Reading an antibody interface on a PemK/MazF toxin

An aspartate in a surface loop marks this site on a type II toxin-antitoxin system PemK/MazF family toxin from the Bacteroidota/Chlorobiota group. The binder is an antibody Fv. All structures and binding outcomes here are computed, not measured in the lab.

Target: MKKGDIVIVPFPFTDLSSQKRRPACVLLNTKIDVVLAFISTKLYYEPAFSIRLNPSDENGLKRESIIRIDKIVTLDSELVIGKLGEISSNEILELNNKMISCYRLKNYNP

Starting design: VH: EVQLVESGPSLVKPSQTLSLTCSVTGDSITKYQWNWIRKFPGNKLEFMGYINSLGNTLYKPSLKSRISITRDTSKNQYFLQLNSVTAEDTATYYCARVWGRGNFGLGIFLYWGQGTSVTVSS VL: DIQMTQTTSSLSASLGDGITISCRASQDIDKDLNWYQQKPDGTVKLLIYYTSRLNSGVPSRFSGSGSGTDYSLTISNLEQEDIATYFCQQDYSDIPTFGGGTKLEIK

Folding the sequences together gives this model.
Amino acid sequence: MKKGDIVIVPFPFTDLSSQKRRPACVLLNTKIDVVLAFISTKLYYEPAFSIRLNPSDENGLKRESIIRIDKIVTLDSELVIGKLGEISSNEILELNNKMISCYRLKNYNP
Amino acid sequence: EVQLVESGPSLVKPSQTLSLTCSVTGDSITKYQWNWIRKFPGNKLEFMGYINSLGNTLYKPSLKSRISITRDTSKNQYFLQLNSVTAEDTATYYCARVWGRGNFGLGIFLYWGQGTSVTVSS
Amino acid sequence: DIQMTQTTSSLSASLGDGITISCRASQDIDKDLNWYQQKPDGTVKLLIYYTSRLNSGVPSRFSGSGSGTDYSLTISNLEQEDIATYFCQQDYSDIPTFGGGTKLEIK
């Protein structure tokens, strides 16, 4: 798993026995854990926190969706059910730019 | 462009093993989920099983005791073996790739081969 | 298994007409319904996925609709190249299943 992969995870929020599955975008893989941004089909949301995804063969989605960069979770890597696909290089650039702005990140290297 | 081509015998005797090859060009079989589907006389289509990008398989339960799907990543090919065939296995056999670059099968068949006709008869 | 039914096995229509092909699932499949075209030469193409989304390169005269158990494919302004057999297929369950097909002839 790498940044930009779209994976299917159990919906762990309120029901440990839930049969619901959710797509999510991988932000970081530490080998033991994976850091994910959730993907939603509710397209009406703050644009500064959203990356729009159109369904494609590459990303494996079948519905228009957004990556919610404000809705991040860390899960045990063993909870990942499978990989649907991956986002494009343009979508990676948009993700990076919006995360930098949203989280007020700065480069302090001299 | 992705292309899939089925090959194998057109005639197989009852009780023998049917063996088919799917040759893939235009992309690597290690990236996707690859399927076998057959069409019986009378236009009945049946999903048989898949091999995914990790090499894991899923088979239709009614076939599970007789079916094997394998791959050779160096040749960019995957294979169907169906044991103990009967006349009811007479069909056109298709290889197909599912939608999505991953190992989780969504069951949307984006690319199909031309199909190969197989008759099971004495 | 989820059974998929196309009650019309064949249709005959004229160039320029519109037609609708029905597909019914034995249970609610939550719009996980795809349509395929098989031409007389045997080639199979994905037309529509997720009930209504056109695959790349598919003409806009093809459309899909439905929900729950009832789905349809509509072809408007029929052309000679539309002579084919059309199959619906569900991907709601881990084991996909297909309708029996509807053969379209242009007359």

Numbering runs sequentially along each chain. Binder residues carry VH or VL, and unlabelled residues are the target's.

The aspartate, D57, lies in the loop spanning P55 to R63, beside a strand running from I81 to E86. CDR-H3 reaches both, while VL gathers around K62. Each step applies swaps to the reference, the best design so far.

1. What does VH N103Y/L110K do in CDR-H3? Prediction: the variant is less likely to bind, by the model. The tyrosine rests on G82 and K83 and keeps the main-chain pairing with K83, but lacks the asparagine's additional hydrogen bond. The lysine lies against D57 as the leucine did, forming no salt bridge. VH G100 and VH R101 also lose their hydrogen bonds to D57.

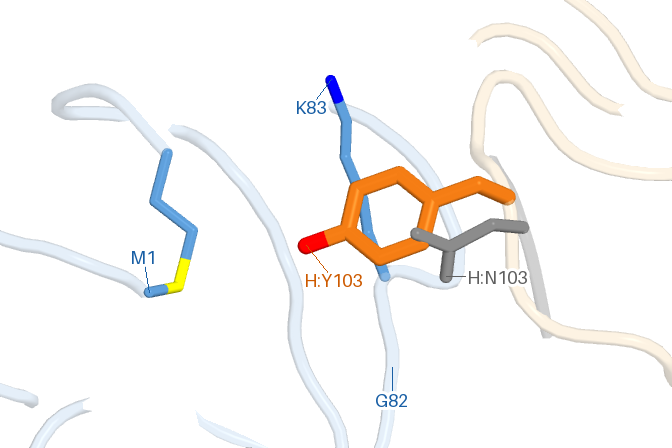
VH N103Y near M1, G82 and K83, with the old side chain gray, the new one orange and target residues blue. In every panel, a dashed line is a polar contact in that particular model; the text counts only contacts that most of the models share.

2. How does VH Y32L/R101Y fare? Prediction: it is a far poorer predicted binder, and the model cannot place it reliably. VH Y32, in CDR-H1, has no lasting contact to lose, whereas VH R101 pairs its backbone with D57 and L84. Removing a positive charge near an acidic loop may be the cost, but neither swap is tested alone.

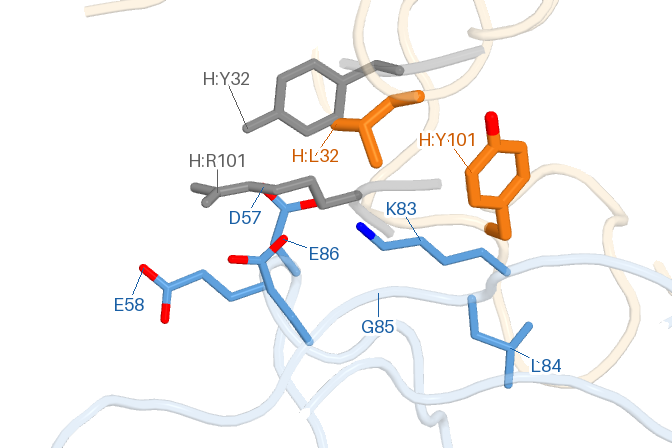
VH R101Y/Y32L overlaid on the reference pose, near D57, E58 and K83 to E86.

3. What about VL Y50W/R53F in CDR-L2? Prediction: the pair is predicted to be damaging. Tryptophan still covers K62 and R63 but drops the tyrosine's hydrogen bond to R63. Phenylalanine gives up the arginine's contact with P55 and finds no steady replacement.

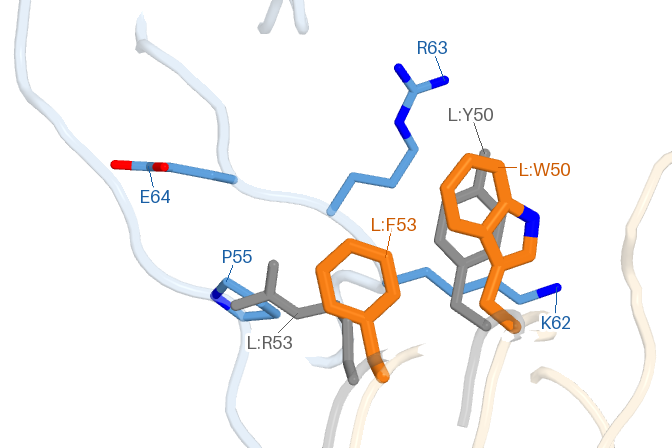
VL Y50W/R53F beside P55, K62, R63 and E64.

4. Where does VH Y32R/W99T/VL R53N lead? Prediction: to a better predicted binder, which becomes the reference. VH R32 forms salt bridges with D57 and E58 and bonds to the D57 backbone, plausibly a good match for this acidic patch. VL N53 trades contact with P55 for a hydrogen bond to the K62 backbone. These gains seem to outweigh a loss in CDR-H3, where VH T99 only grazes the loop that tryptophan gripped.

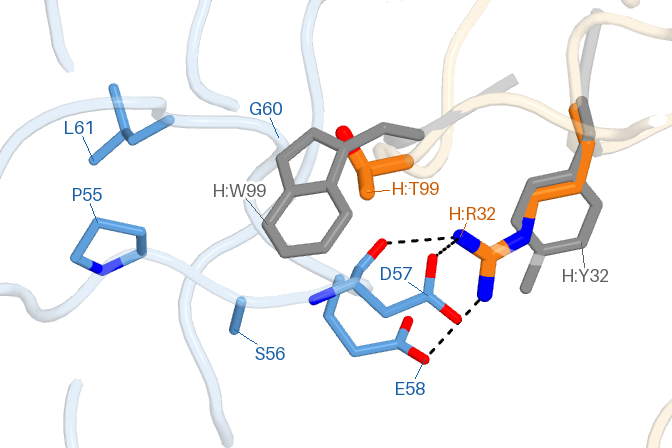
VH W99T/Y32R beside the loop residues P55 to E58, G60 and L61.

5. What follows from VH G100L/L110P/VL Y50M? Prediction: binding is much less likely, by the model, and no dependable complex emerges. In the reference, VH G100 pairs with the D57 backbone, VH L110 leans on D57, and VL Y50 covers K62 and R63. Added bulk, a proline's constraint or the missing ring could each be responsible.

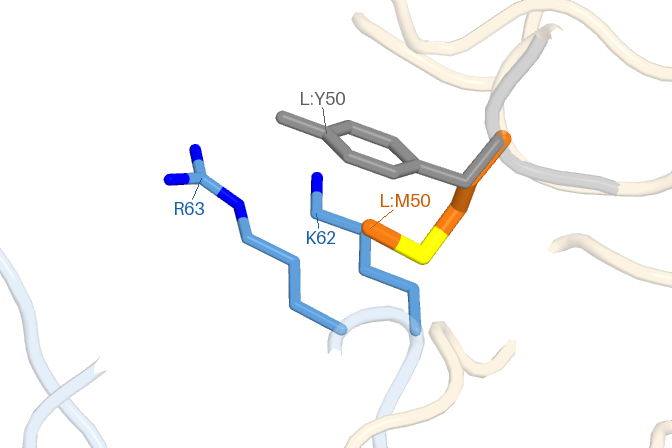
VL Y50M overlaid on the reference pose, with K62 and R63.

6. What is the effect of VH V98T/T99W? Prediction: this is predicted to be advantageous, and both swaps carry forward. The restored tryptophan spreads over P55, S56, D57 and G60 and hydrogen-bonds to the backbones of S56 and L61. VH T98 only brushes D57, as valine did, so the tryptophan is the likelier cause. Nearby, VH G100 regains a bond to D57 and VH R101 forms a salt bridge with E86.

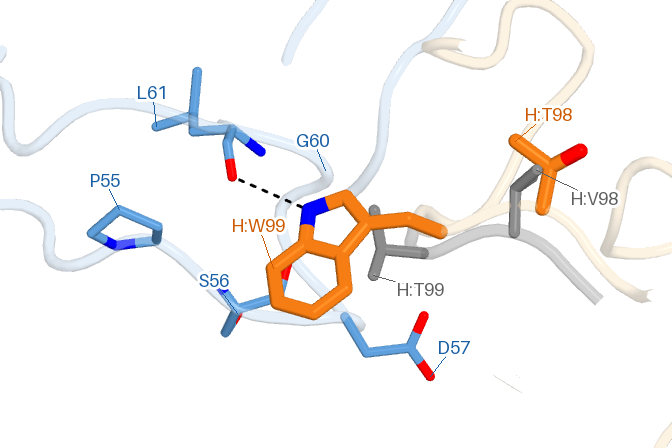
VH T99W/V98T with P55, S56, D57, G60 and L61.

7. How do two lysines, VH G100K/L110K, compare? Prediction: they are predicted to be severely damaging, leaving the binding mode unresolved. Both positions touch D57 in the reference, so positive charges might seem suitable. VH L110K still allows a complex in step 1, which casts more suspicion on replacing the glycine, whose backbone bonds directly to D57.

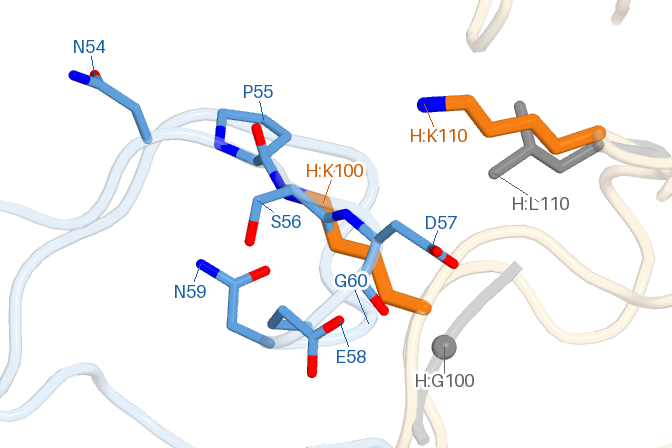
VH G100K/L110K overlaid on the reference pose, along N54 to G60.

8. What happens with VH R32T/VL Y49H? Prediction: the result is a poorer predicted binder. The histidine, a framework residue, keeps the tyrosine's contacts with P55 and K62 and adds a bond to the K62 backbone. The threonine, however, loses the arginine's hold on D57 and E58, and VH R101 leaves E86. The missing salt bridges probably dominate.

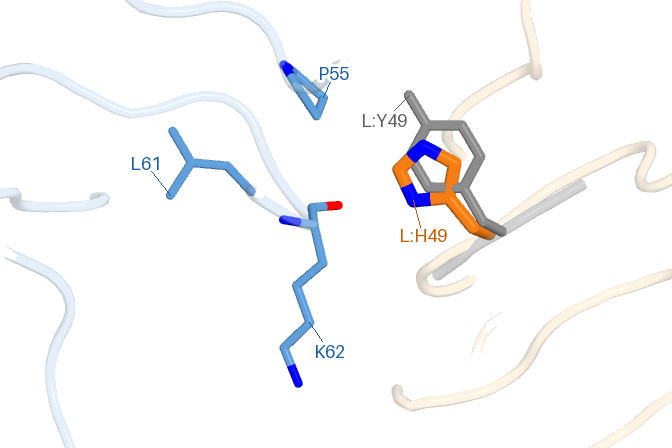
VL Y49H next to P55, L61 and K62.

9. How does the model judge VH W99I/G100K? Prediction: far less likely to bind, with no trustworthy placement. Isoleucine lacks the tryptophan's broad ring and hydrogen-bond donor. Yet threonine there is compatible with a complex in step 4, so suspicion again falls on the glycine swap.

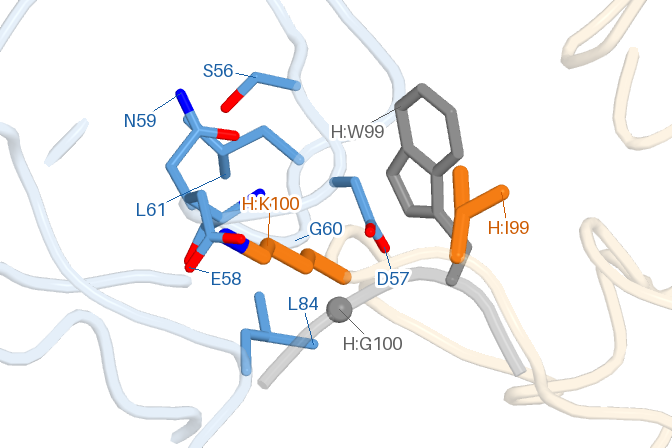
VH W99I/G100K overlaid on the reference pose, with S56 to L61 and L84.

10. What comes of VH G102A/N103D, where CDR-H3 meets the strand? Prediction: the swaps are predicted to be damaging. Alanine gains a backbone bond to L84, which glycine hardly reached, and aspartate keeps the asparagine's bonds to K83. But VH F104 loses its contact with I81 and its backbone pairing with K83, so a shifted neighbour may explain the decline.

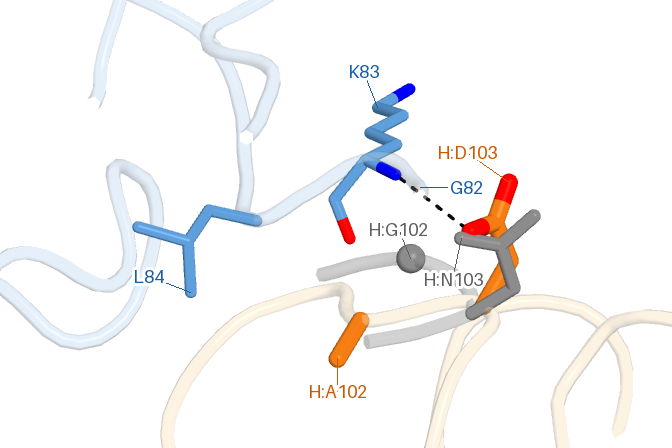
VH N103D/G102A against G82, K83 and L84.

11. And VH R32N/N103Y? Prediction: this design is less likely to bind, by the model. VH N32 makes no lasting contact, so the salt bridges to D57 and E58 go, and VH R101 again leaves E86. VH Y103 rests on G82 and K83 but lacks the asparagine's extra bond. Both losses echo steps 1 and 8, and either could contribute.

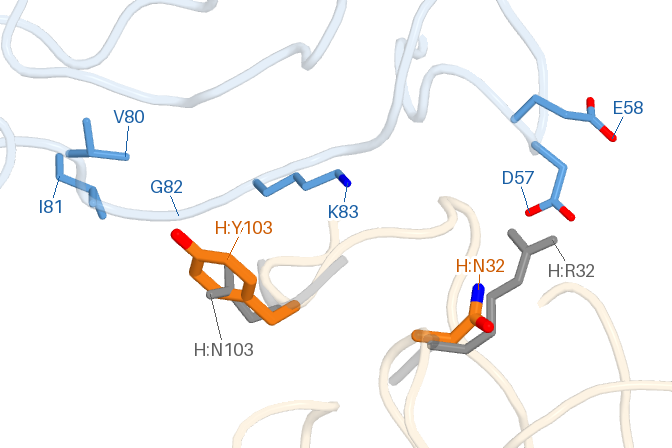
VH N103Y/R32N with D57, E58 and V80 to K83.

12. What does VH L106Y/VL D91Y change? Prediction: it gives a better predicted binder and the new reference. VH Y106 keeps the leucine's contacts with K62 and L84 and extends to L61. In CDR-L3, VL D91 no longer holds its original salt bridge to K62, and tyrosine now lies against that lysine. Aromatic rings suit a lysine's long carbon chain, which may explain the joint gain.

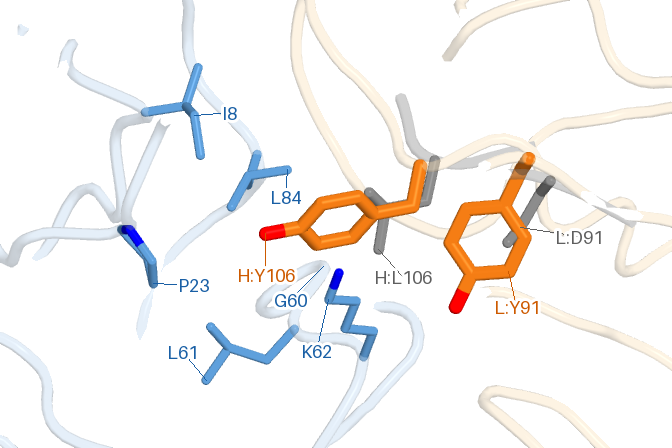
VH L106Y/VL D91Y among I8, P23, G60, L61, K62 and L84.

13. What is the verdict on VH R97W/T98S/F104L? Prediction: it is predicted to be very damaging, and the model finds no convincing complex. VH R97 supplies a salt bridge to D57 that tryptophan cannot make, and VH F104 nestles among I8, I81, G82 and L84, where leucine offers less surface. Either loss seems likelier to matter than the swap at VH T98, which scarcely meets the target.

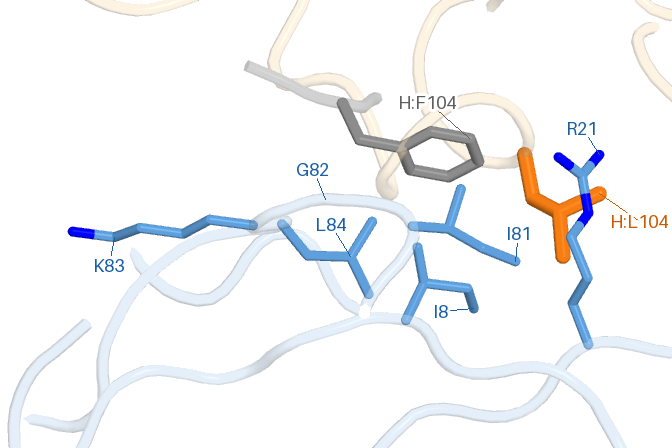
VH F104L overlaid on the reference pose, with I8, R21 and I81 to L84.

14. How does VH G100S/L110E turn out? Prediction: it is a much poorer predicted binder, with no reliable pose. Even serine may be too large where glycine hugs D57. Glutamate also replaces a leucine touching D57 and could repel it, so the two causes stay entangled.

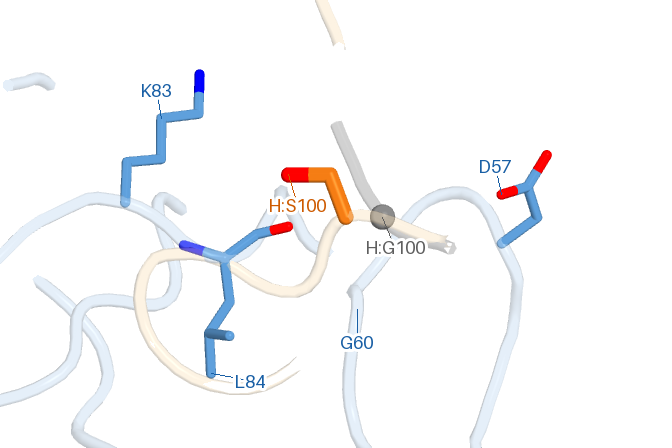
VH G100S overlaid on the reference pose, near D57, G60, K83 and L84.

15. What results from VH G102K/VL N53T? Prediction: binding becomes far less likely, by the model, and the docking is uncertain. VH G102 sits at the edge of K83 and L84, where lysine could crowd the loop or repel K83. Threonine may be too short to keep the bond from VL N53 to the K62 backbone.

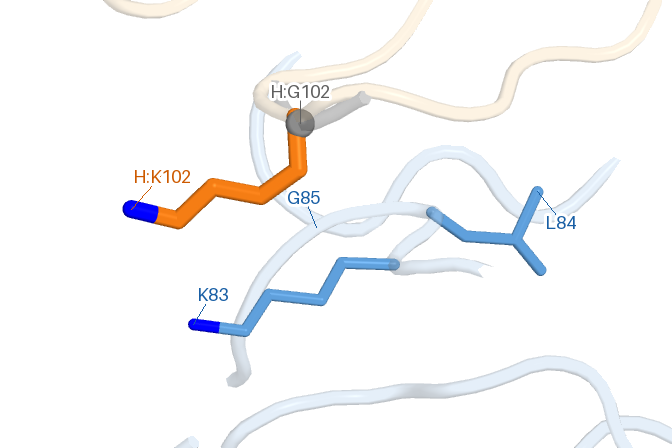
VH G102K beside K83, L84 and G85.

16. What does VH T98H/Y106E/I108W do in CDR-H3? Prediction: the trio is predicted to be strongly damaging. Glutamate trades the tyrosine's packing for a salt bridge to K62, tryptophan presses on K62 where isoleucine only skimmed it, and histidine stays marginal to D57. Meanwhile VL D32, VL Y49 and VL Y50 all lose their hold on K62, suggesting that the new contacts displace a more useful set.

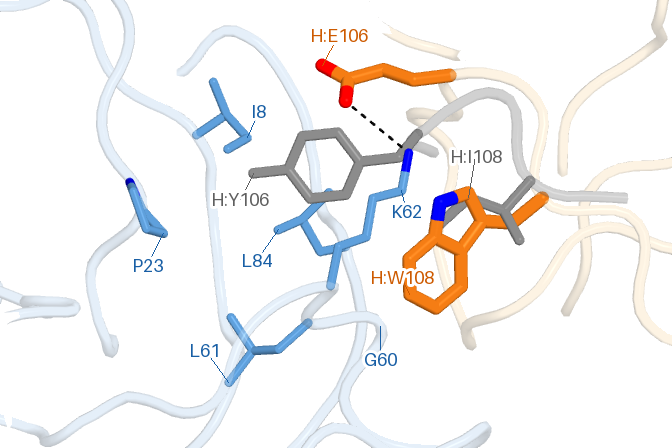
VH Y106E/I108W among I8, P23, G60, L61, K62 and L84.

The best design comes from step 12 and is a far better predicted binder than the start, with a confidently modelled interface. It carries VH Y32R/V98T/L106Y and VL R53N/D91Y.

Final design: VH: EVQLVESGPSLVKPSQTLSLTCSVTGDSITKRQWNWIRKFPGNKLEFMGYINSLGNTLYKPSLKSRISITRDTSKNQYFLQLNSVTAEDTATYYCARTWGRGNFGYGIFLYWGQGTSVTVSS VL: DIQMTQTTSSLSASLGDGITISCRASQDIDKDLNWYQQKPDGTVKLLIYYTSNLNSGVPSRFSGSGSGTDYSLTISNLEQEDIATYFCQQYYSDIPTFGGGTKLEIK

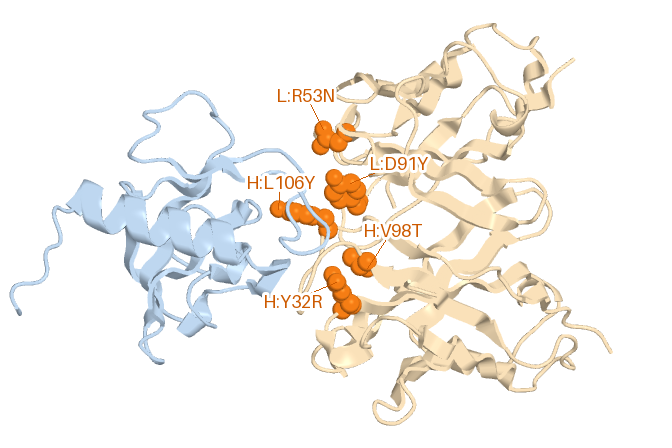
The final complex, with the target pale blue, the binder pale orange and side chains that differ from the start as orange spheres.

Around D57 and E58, the predictions favor arginines at VH 32, 97 and 101, tryptophan at VH 99 across the loop, and leucine at VH 110. Along the strand, they favor asparagine at VH 103 for hydrogen bonding and phenylalanine at VH 104 for the nonpolar patch. For K62, they favor tyrosines at VH 106 and VL 49, 50 and 91, with VL D32 pairing the charge and VL N53 bonding to the backbone.

They disfavor replacing the glycines at VH 100 and 102, removing those arginines, or giving up the VL contacts with K62 for a new salt bridge. Because swaps always come in groups, each single-position preference remains an inference.